Nanobody changes at the surface of a FAS1 domain

The nanobody covered a patch of a FAS1 domain-containing protein from Brassicaceae where an acidic helical stretch lies beside hydrophobic strand residues and their adjoining loops. All structures were computed, and every gain or loss of binding reflects a model's assessment of the predicted interface, with nothing measured.

Target sequence: MISGDSFEDWSEAFLTTNDEVNGLSLTSTLFLPKTSVAGINATSRLVASYHIVPQCLNFSDISLMQPLSRLPTLLNGNSIVITNNSASDFTLDGVLISEPDLFVSPSIVIHRIASPFNFSHYGGDCRKCP

Starting nanobody: QVQLQESGGGVVGPGGSLRLACAFSGRTDSIKMLAWFRQTPGEERDFVAAITRRYGLVSYGDFVEGRFTITRDNAKNTVNLQMNFLKPEDTADYYCAASLRYFPRREYDYWGQGTQVTVSS

In silico complex, binder last:
Amino acid sequence: MISGDSFEDWSEAFLTTNDEVNGLSLTSTLFLPKTSVAGINATSRLVASYHIVPQCLNFSDISLMQPLSRLPTLLNGNSIVITNNSASDFTLDGVLISEPDLFVSPSIVIHRIASPFNFSHYGGDCRKCP
Amino acid sequence: QVQLQESGGGVVGPGGSLRLACAFSGRTDSIKMLAWFRQTPGEERDFVAAITRRYGLVSYGDFVEGRFTITRDNAKNTVNLQMNFLKPEDTADYYCAASLRYFPRREYDYWGQGTQVTVSS
């Protein structure tokens, strides 16, 4: 079965994608998975783009957002949705932010999430996503 | 294995400057992150600064307030901490750290022995 803690290439793949698409001098927020999920490839440009928001958002910025608010991603036409804004269980696309503000700098903010987002379930600007 | 050796610590008056250096050696090709931490006796280590080795992205602890600058020189296998406008509360043992993983928060894989910085009032 898939091990949840062996994929350091999430960081490398997402940093590479962000650098190529957005550039390191522009602002971004990366959501880095803690574990892998079958069917979601860490090296996919589409997967990486969906995990990157072209704006620096620390956790205090995100924590004020209401459920069903959306964050546009580098995957054109696709947004991450706030699914729960409870202080103890803050989720995006149904995925827990497990380590908020993992890395904070002027150009990039990184949060760890419990598992990868699945843009086929939540992508697009849809209010009734599953 | 990776070995880290700090240097540049010492005694300085308030408002002064020091430059800490850390040389790393051994199997260094897999290092992803370099960092400085500091510790006063009886307290947990405080995060000072970190830099990604390849991309040069930097982060600082809140108490730094723009006074310190972390840099790395990949050709010389060094990471440096320029400390300006030093205050007595900056007095601590300063440790260099290296990680084989990106963004480990506090769990770095390799640590130096430390170098003492004393800011006398």

Numbering runs sequentially along each chain and follows no antibody scheme. In the starting model, binder R54, Y55, R101 and Y102 met the helical part of the target, around E8, E12 and L15. Binder M33, L57 and S59 lay against target F103, while binder F103 (both chains had a phenylalanine at this number) reached a group of hydrophobic target side chains. Each mutant was made from, and compared with, the working design, meaning the best one up to that point.

1. For V58→T + Y102→F, the predicted verdict was destabilizing for binding, and the starting nanobody remained the working design. In CDR3, Y102 had rested on target S11, E12 and L15 and hydrogen-bonded to E12. Phenylalanine, lacking the hydroxyl, lost that bond and lay against target E8 and E12. In CDR2, V58 had grazed target F103 through P106, whereas threonine grazed only F103. Binder S59 also lost its bond to the target V104 backbone and M33 left target F103, although Y55 and L57 found new contacts. The missing hydroxyl was a plausible cause, but the two changes could not be separated.

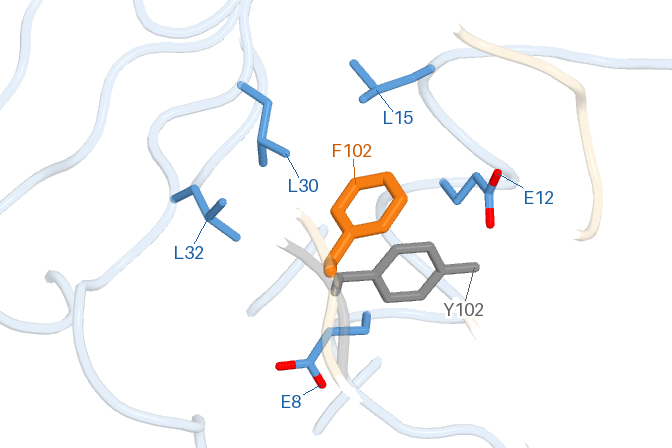
Y102→F near target E8, E12 and L15, with the old binder laid onto the new pose, the old side chain in gray, the new one in orange and target residues in blue. The close-ups each come from a single predicted structure, whose polar contacts are dashed; the text counts only contacts that most of the models share.

2. The short version for V58→A was better predicted binding, and it became the working design. Like valine, alanine only brushed target F103, V104, S105 and P106, so the contacts did not explain the gain. A smaller side chain may have let this part of CDR2 settle more comfortably.

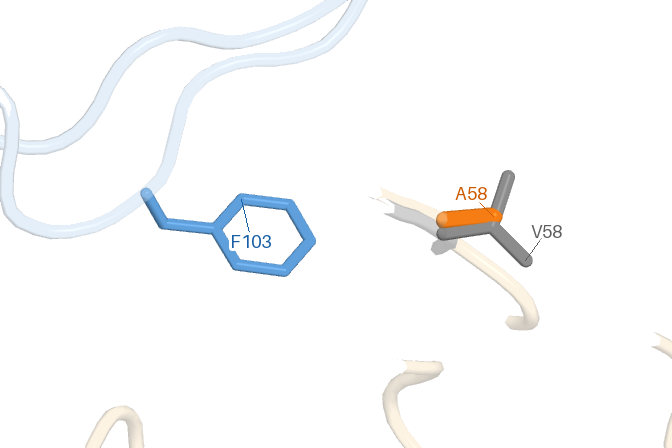
V58→A beside target F103.

3. Relative to the working design, R105→L seemed in the model to disfavor complex formation strongly, and it was discarded. This CDR3 arginine had lain against target L102, and in the starting model it had also hydrogen-bonded to the backbone of target P100. The mutant could not be placed with confidence, so its contacts were unknown. Leucine keeps hydrophobic character but gives up reach, hydrogen bonding and positive charge, any of which could matter beside the acidic target loop carrying E99 and D101.

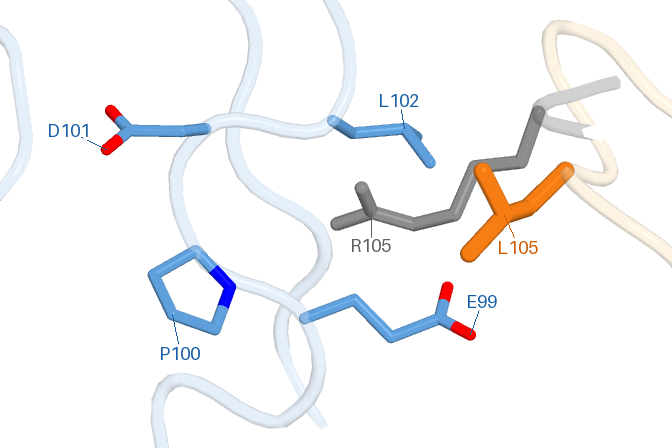
R105→L with target E99, P100, D101 and L102.

4. Against the working design, Y102→H likely lost on predicted binding and was not kept. Tyrosine had contacted target S11 and L15, with hydrogen bonds to E12 and, through the backbone, to E8. Histidine instead sat against target D5, F7 and E8, bonding to D5. Binder K32 gained a salt bridge with target E8, but R54 lost its bridge to E12, and binder Y55 and F103 both left target L15. The smaller, more polar ring apparently could not hold the same position along the helix.

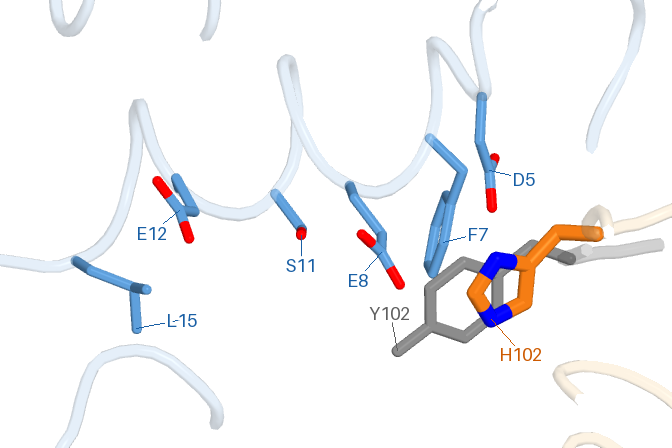
Y102→H among target D5, F7, E8, S11, E12 and L15.

5. Taken on its own, A58→I appeared to disfavor binding in the prediction, so alanine stayed. Isoleucine made the same glancing contacts with target F103 through P106, which again left the result unexplained. With alanine ahead of both valine and isoleucine, I inferred that this position preferred a small or unbranched side chain.

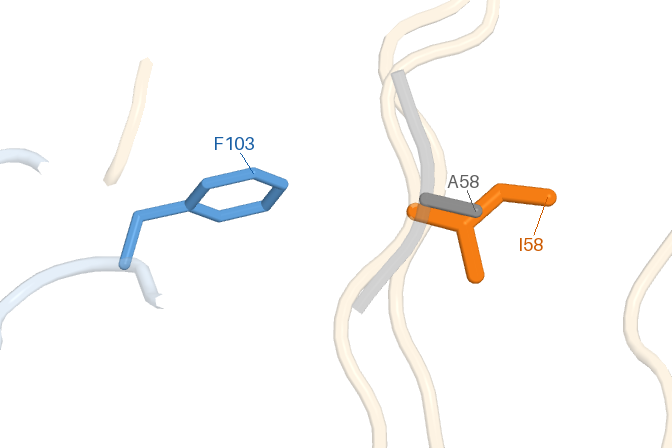
A58→I beside target F103.

6. The predicted effect of binder F103→Y on binding was a large reduction, and the change was dropped. This CDR3 phenylalanine had nestled among target F7, L15, L32, L102, F103 and I110. With tyrosine, the model found no reliable arrangement of the complex. The added hydroxyl probably had neither room nor a good partner in such nonpolar surroundings, where burying a polar group is costly.

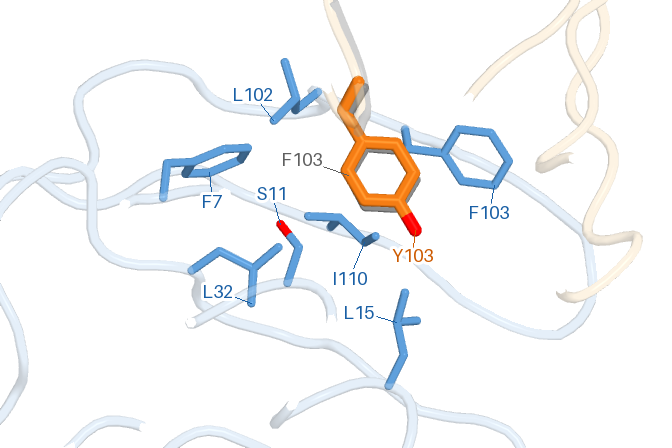
Binder F103→Y surrounded by target F7, L15, L32, L102, F103 and I110.

7. For L57→I, the computed verdict was stabilizing for binding, and the change joined A58 in the working design. Both side chains at this CDR2 position lay against target F103 and I108, so no new partner accounted for the improvement. Isoleucine is the same size but branches nearer the backbone, which may have suited the shape of this hydrophobic strand surface.

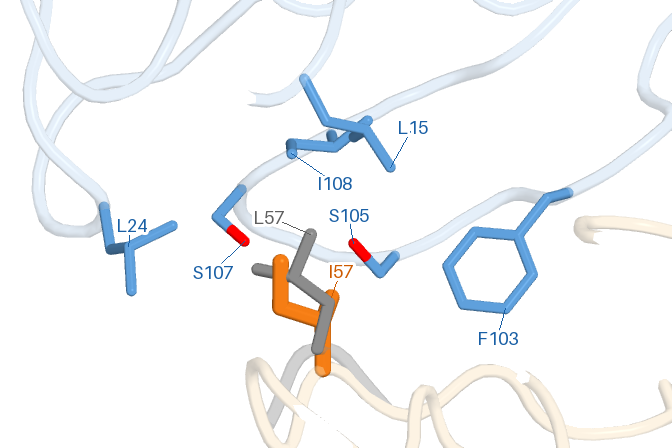
L57→I near target L15, L24, F103 and I108.

8. The short version for Y102→H, now in the design carrying I57, was much worse modelled binding, and tyrosine was retained. Histidine gave up the contacts with target S11 and L15, lay against E8 and D9, and hydrogen-bonded to D9 and E12. Binder T52 and Y55 gained contacts with target E12, but Y55 left L15 and L24, and R101 left E8. A bond to E12 was evidently not enough; the tyrosine's packing along the helix seemed to matter too.

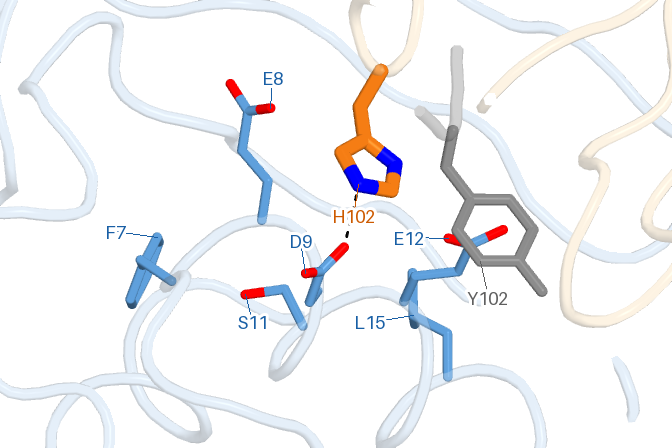
Y102→H with target E8, D9, S11, E12 and L15.

9. Relative to the working design, T52→L was predicted to favor complex formation, and it was carried forward. Threonine at this CDR2 position had scarcely reached target F103, whereas leucine packed against it. A longer, nonpolar side chain presumably covered more of that aromatic ring, alongside binder I57 and S59.

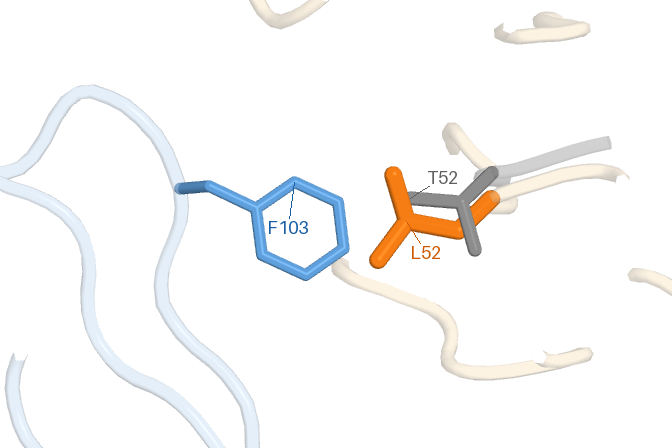
T52→L beside target F103.

10. Against the working design, L52→Y likely lost heavily on modelled binding, so leucine stayed. Tyrosine abandoned target F103 for L15. Binder Y55 lost its own contact with L15 and gained a hydrogen bond to target D19, while binder K32 lost a salt bridge with E12. The ring was probably too large for the space leucine had filled, and displaced its neighbor.

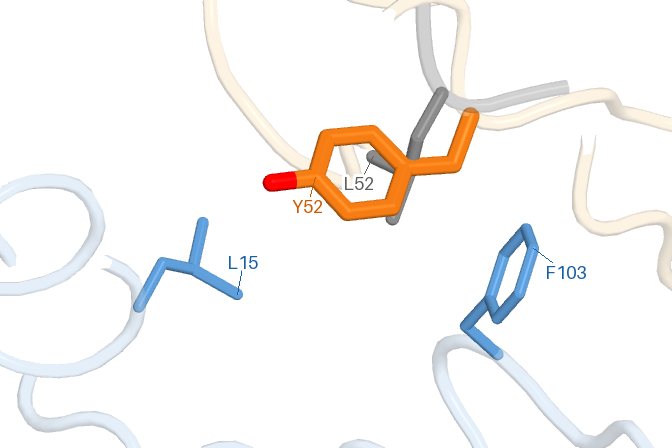
L52→Y with target L15 and F103.

11. Taken on its own, S59→Y appeared to disfavor predicted binding sharply, and it was set aside. This CDR2 serine had touched target F103 and hydrogen-bonded to the backbone of V104. No trustworthy pose emerged for the mutant. A small residue bonded to a strand backbone sits very close to the target, so tyrosine probably neither fitted nor placed its hydroxyl where serine's had been.

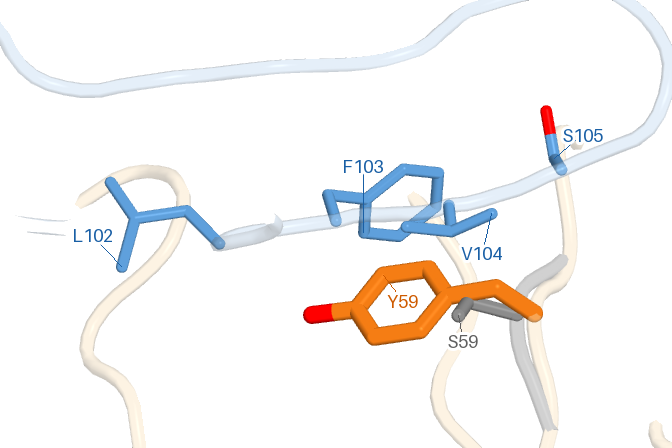
S59→Y near target L102, F103, V104 and S105, with the mutant laid onto the earlier design's pose.

12. The computed effect of I57→N + F103→Q on binding was a large reduction, and neither change was kept. Asparagine still lay against target F103 and I108 and added a hydrogen bond to S107. Glutamine, however, withdrew from the hydrophobic group that phenylalanine had occupied and only skimmed target L102 and R112. The binder shifted, with Y102 losing its bonds to target E8 and E12, R54 reaching L15 and D19, and L52 reaching I108. Given the F103→Y result, I suspected mainly the loss of phenylalanine, though this mutant could not apportion the blame.

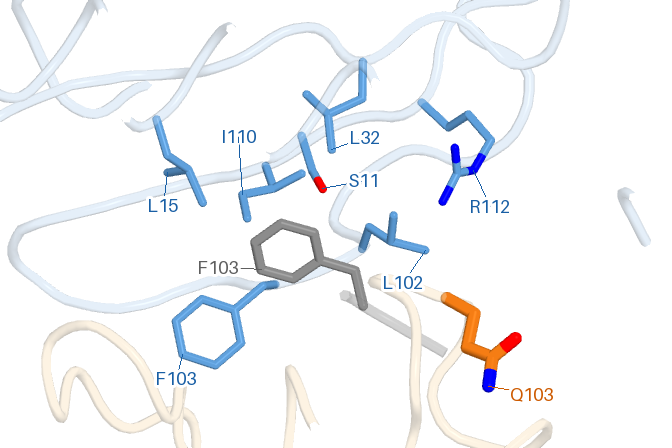
Binder F103→Q with target L15, L32, L102, F103, I110 and R112.

13. For L52→I + I57→Y, the predicted verdict was stabilizing for binding, and both entered the working design. I52 kept the contact with target F103. Y57 kept target F103 and I108 and extended to L24 and S107, while binder Y55 gave up L24 and K32 lost its salt bridge with E12. The broad ring may have helped by spanning strand and loop residues, but neither change was tested alone.

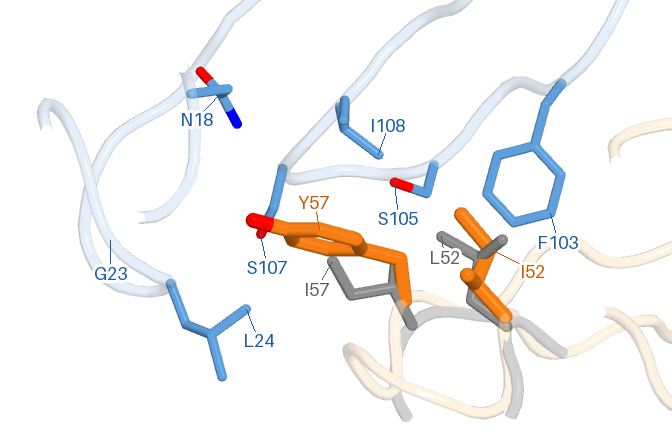
L52→I + I57→Y near target L24, F103, S107 and I108.

14. The short version for Y102→D was far weaker predicted binding, and it was rejected. Aspartate still touched target S11 and formed a salt bridge with R112, but lost the tyrosine's contacts with E8, E12 and L15. Binder R101 left target E8 and binder F103 left F7 and L15, although K32 gained a bridge to D9. A short, negative side chain was presumably a poor match for an acidic helix that had accommodated a large ring.

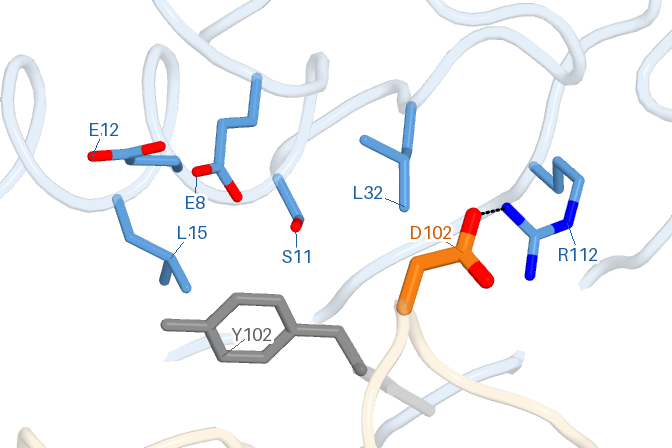
Y102→D with target E8, S11, E12, L15 and R112.

15. Relative to the working design, S59→T seemed to leave predicted complex formation about unchanged, so serine remained. Threonine preserved the contact with target F103 and the bond to the V104 backbone, and binder K32 regained its salt bridge with E12 without evident benefit. The position apparently tolerated an extra methyl group when the hydroxyl stayed close to the backbone.

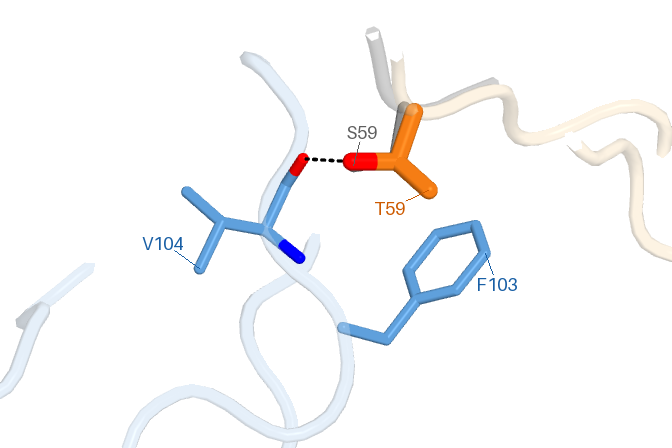
S59→T beside target F103 and V104.

The best design overall came from mutant 13 and carried T52→I + L57→Y + V58→A, all in CDR2. Its interface was modelled with confidence, and its predicted binding was far better than that of the start.

Final nanobody: QVQLQESGGGVVGPGGSLRLACAFSGRTDSIKMLAWFRQTPGEERDFVAAIIRRYGYASYGDFVEGRFTITRDNAKNTVNLQMNFLKPEDTADYYCAASLRYFPRREYDYWGQGTQVTVSS

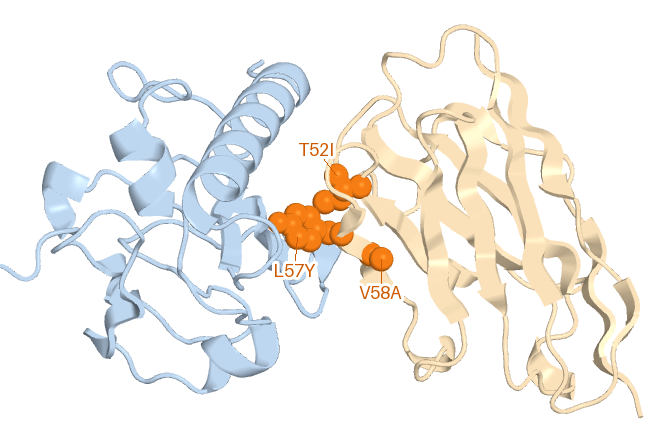
The whole final complex, with the target in pale blue, the binder in pale orange and side chains that differ from the start as orange spheres.

For this target, the predictions favored keeping the binder's CDR3 anchors: phenylalanine at 103 in the hydrophobic cluster, tyrosine at 102 along the helix and bonded to target E12, and arginine at 105, which in the final model bridged to target E99. Binder R54, Y55 and R101 also held the helical region, and M33 touched target F103, but none was varied.

In CDR2, the predictions favored leucine or isoleucine at 52 against target F103, and isoleucine or tyrosine at 57 over target F103 and I108, the tyrosine having been tested only with I52. They also favored alanine at 58 and serine or threonine at 59, bonded to the target V104 backbone. They argued against polar groups at 103, histidine or aspartate at 102, leucine at 105, large branched residues at 58, and tyrosine at 52 or 59. New salt bridges or hydrogen bonds did not rescue predicted binding in mutants that lost their packing on target L15.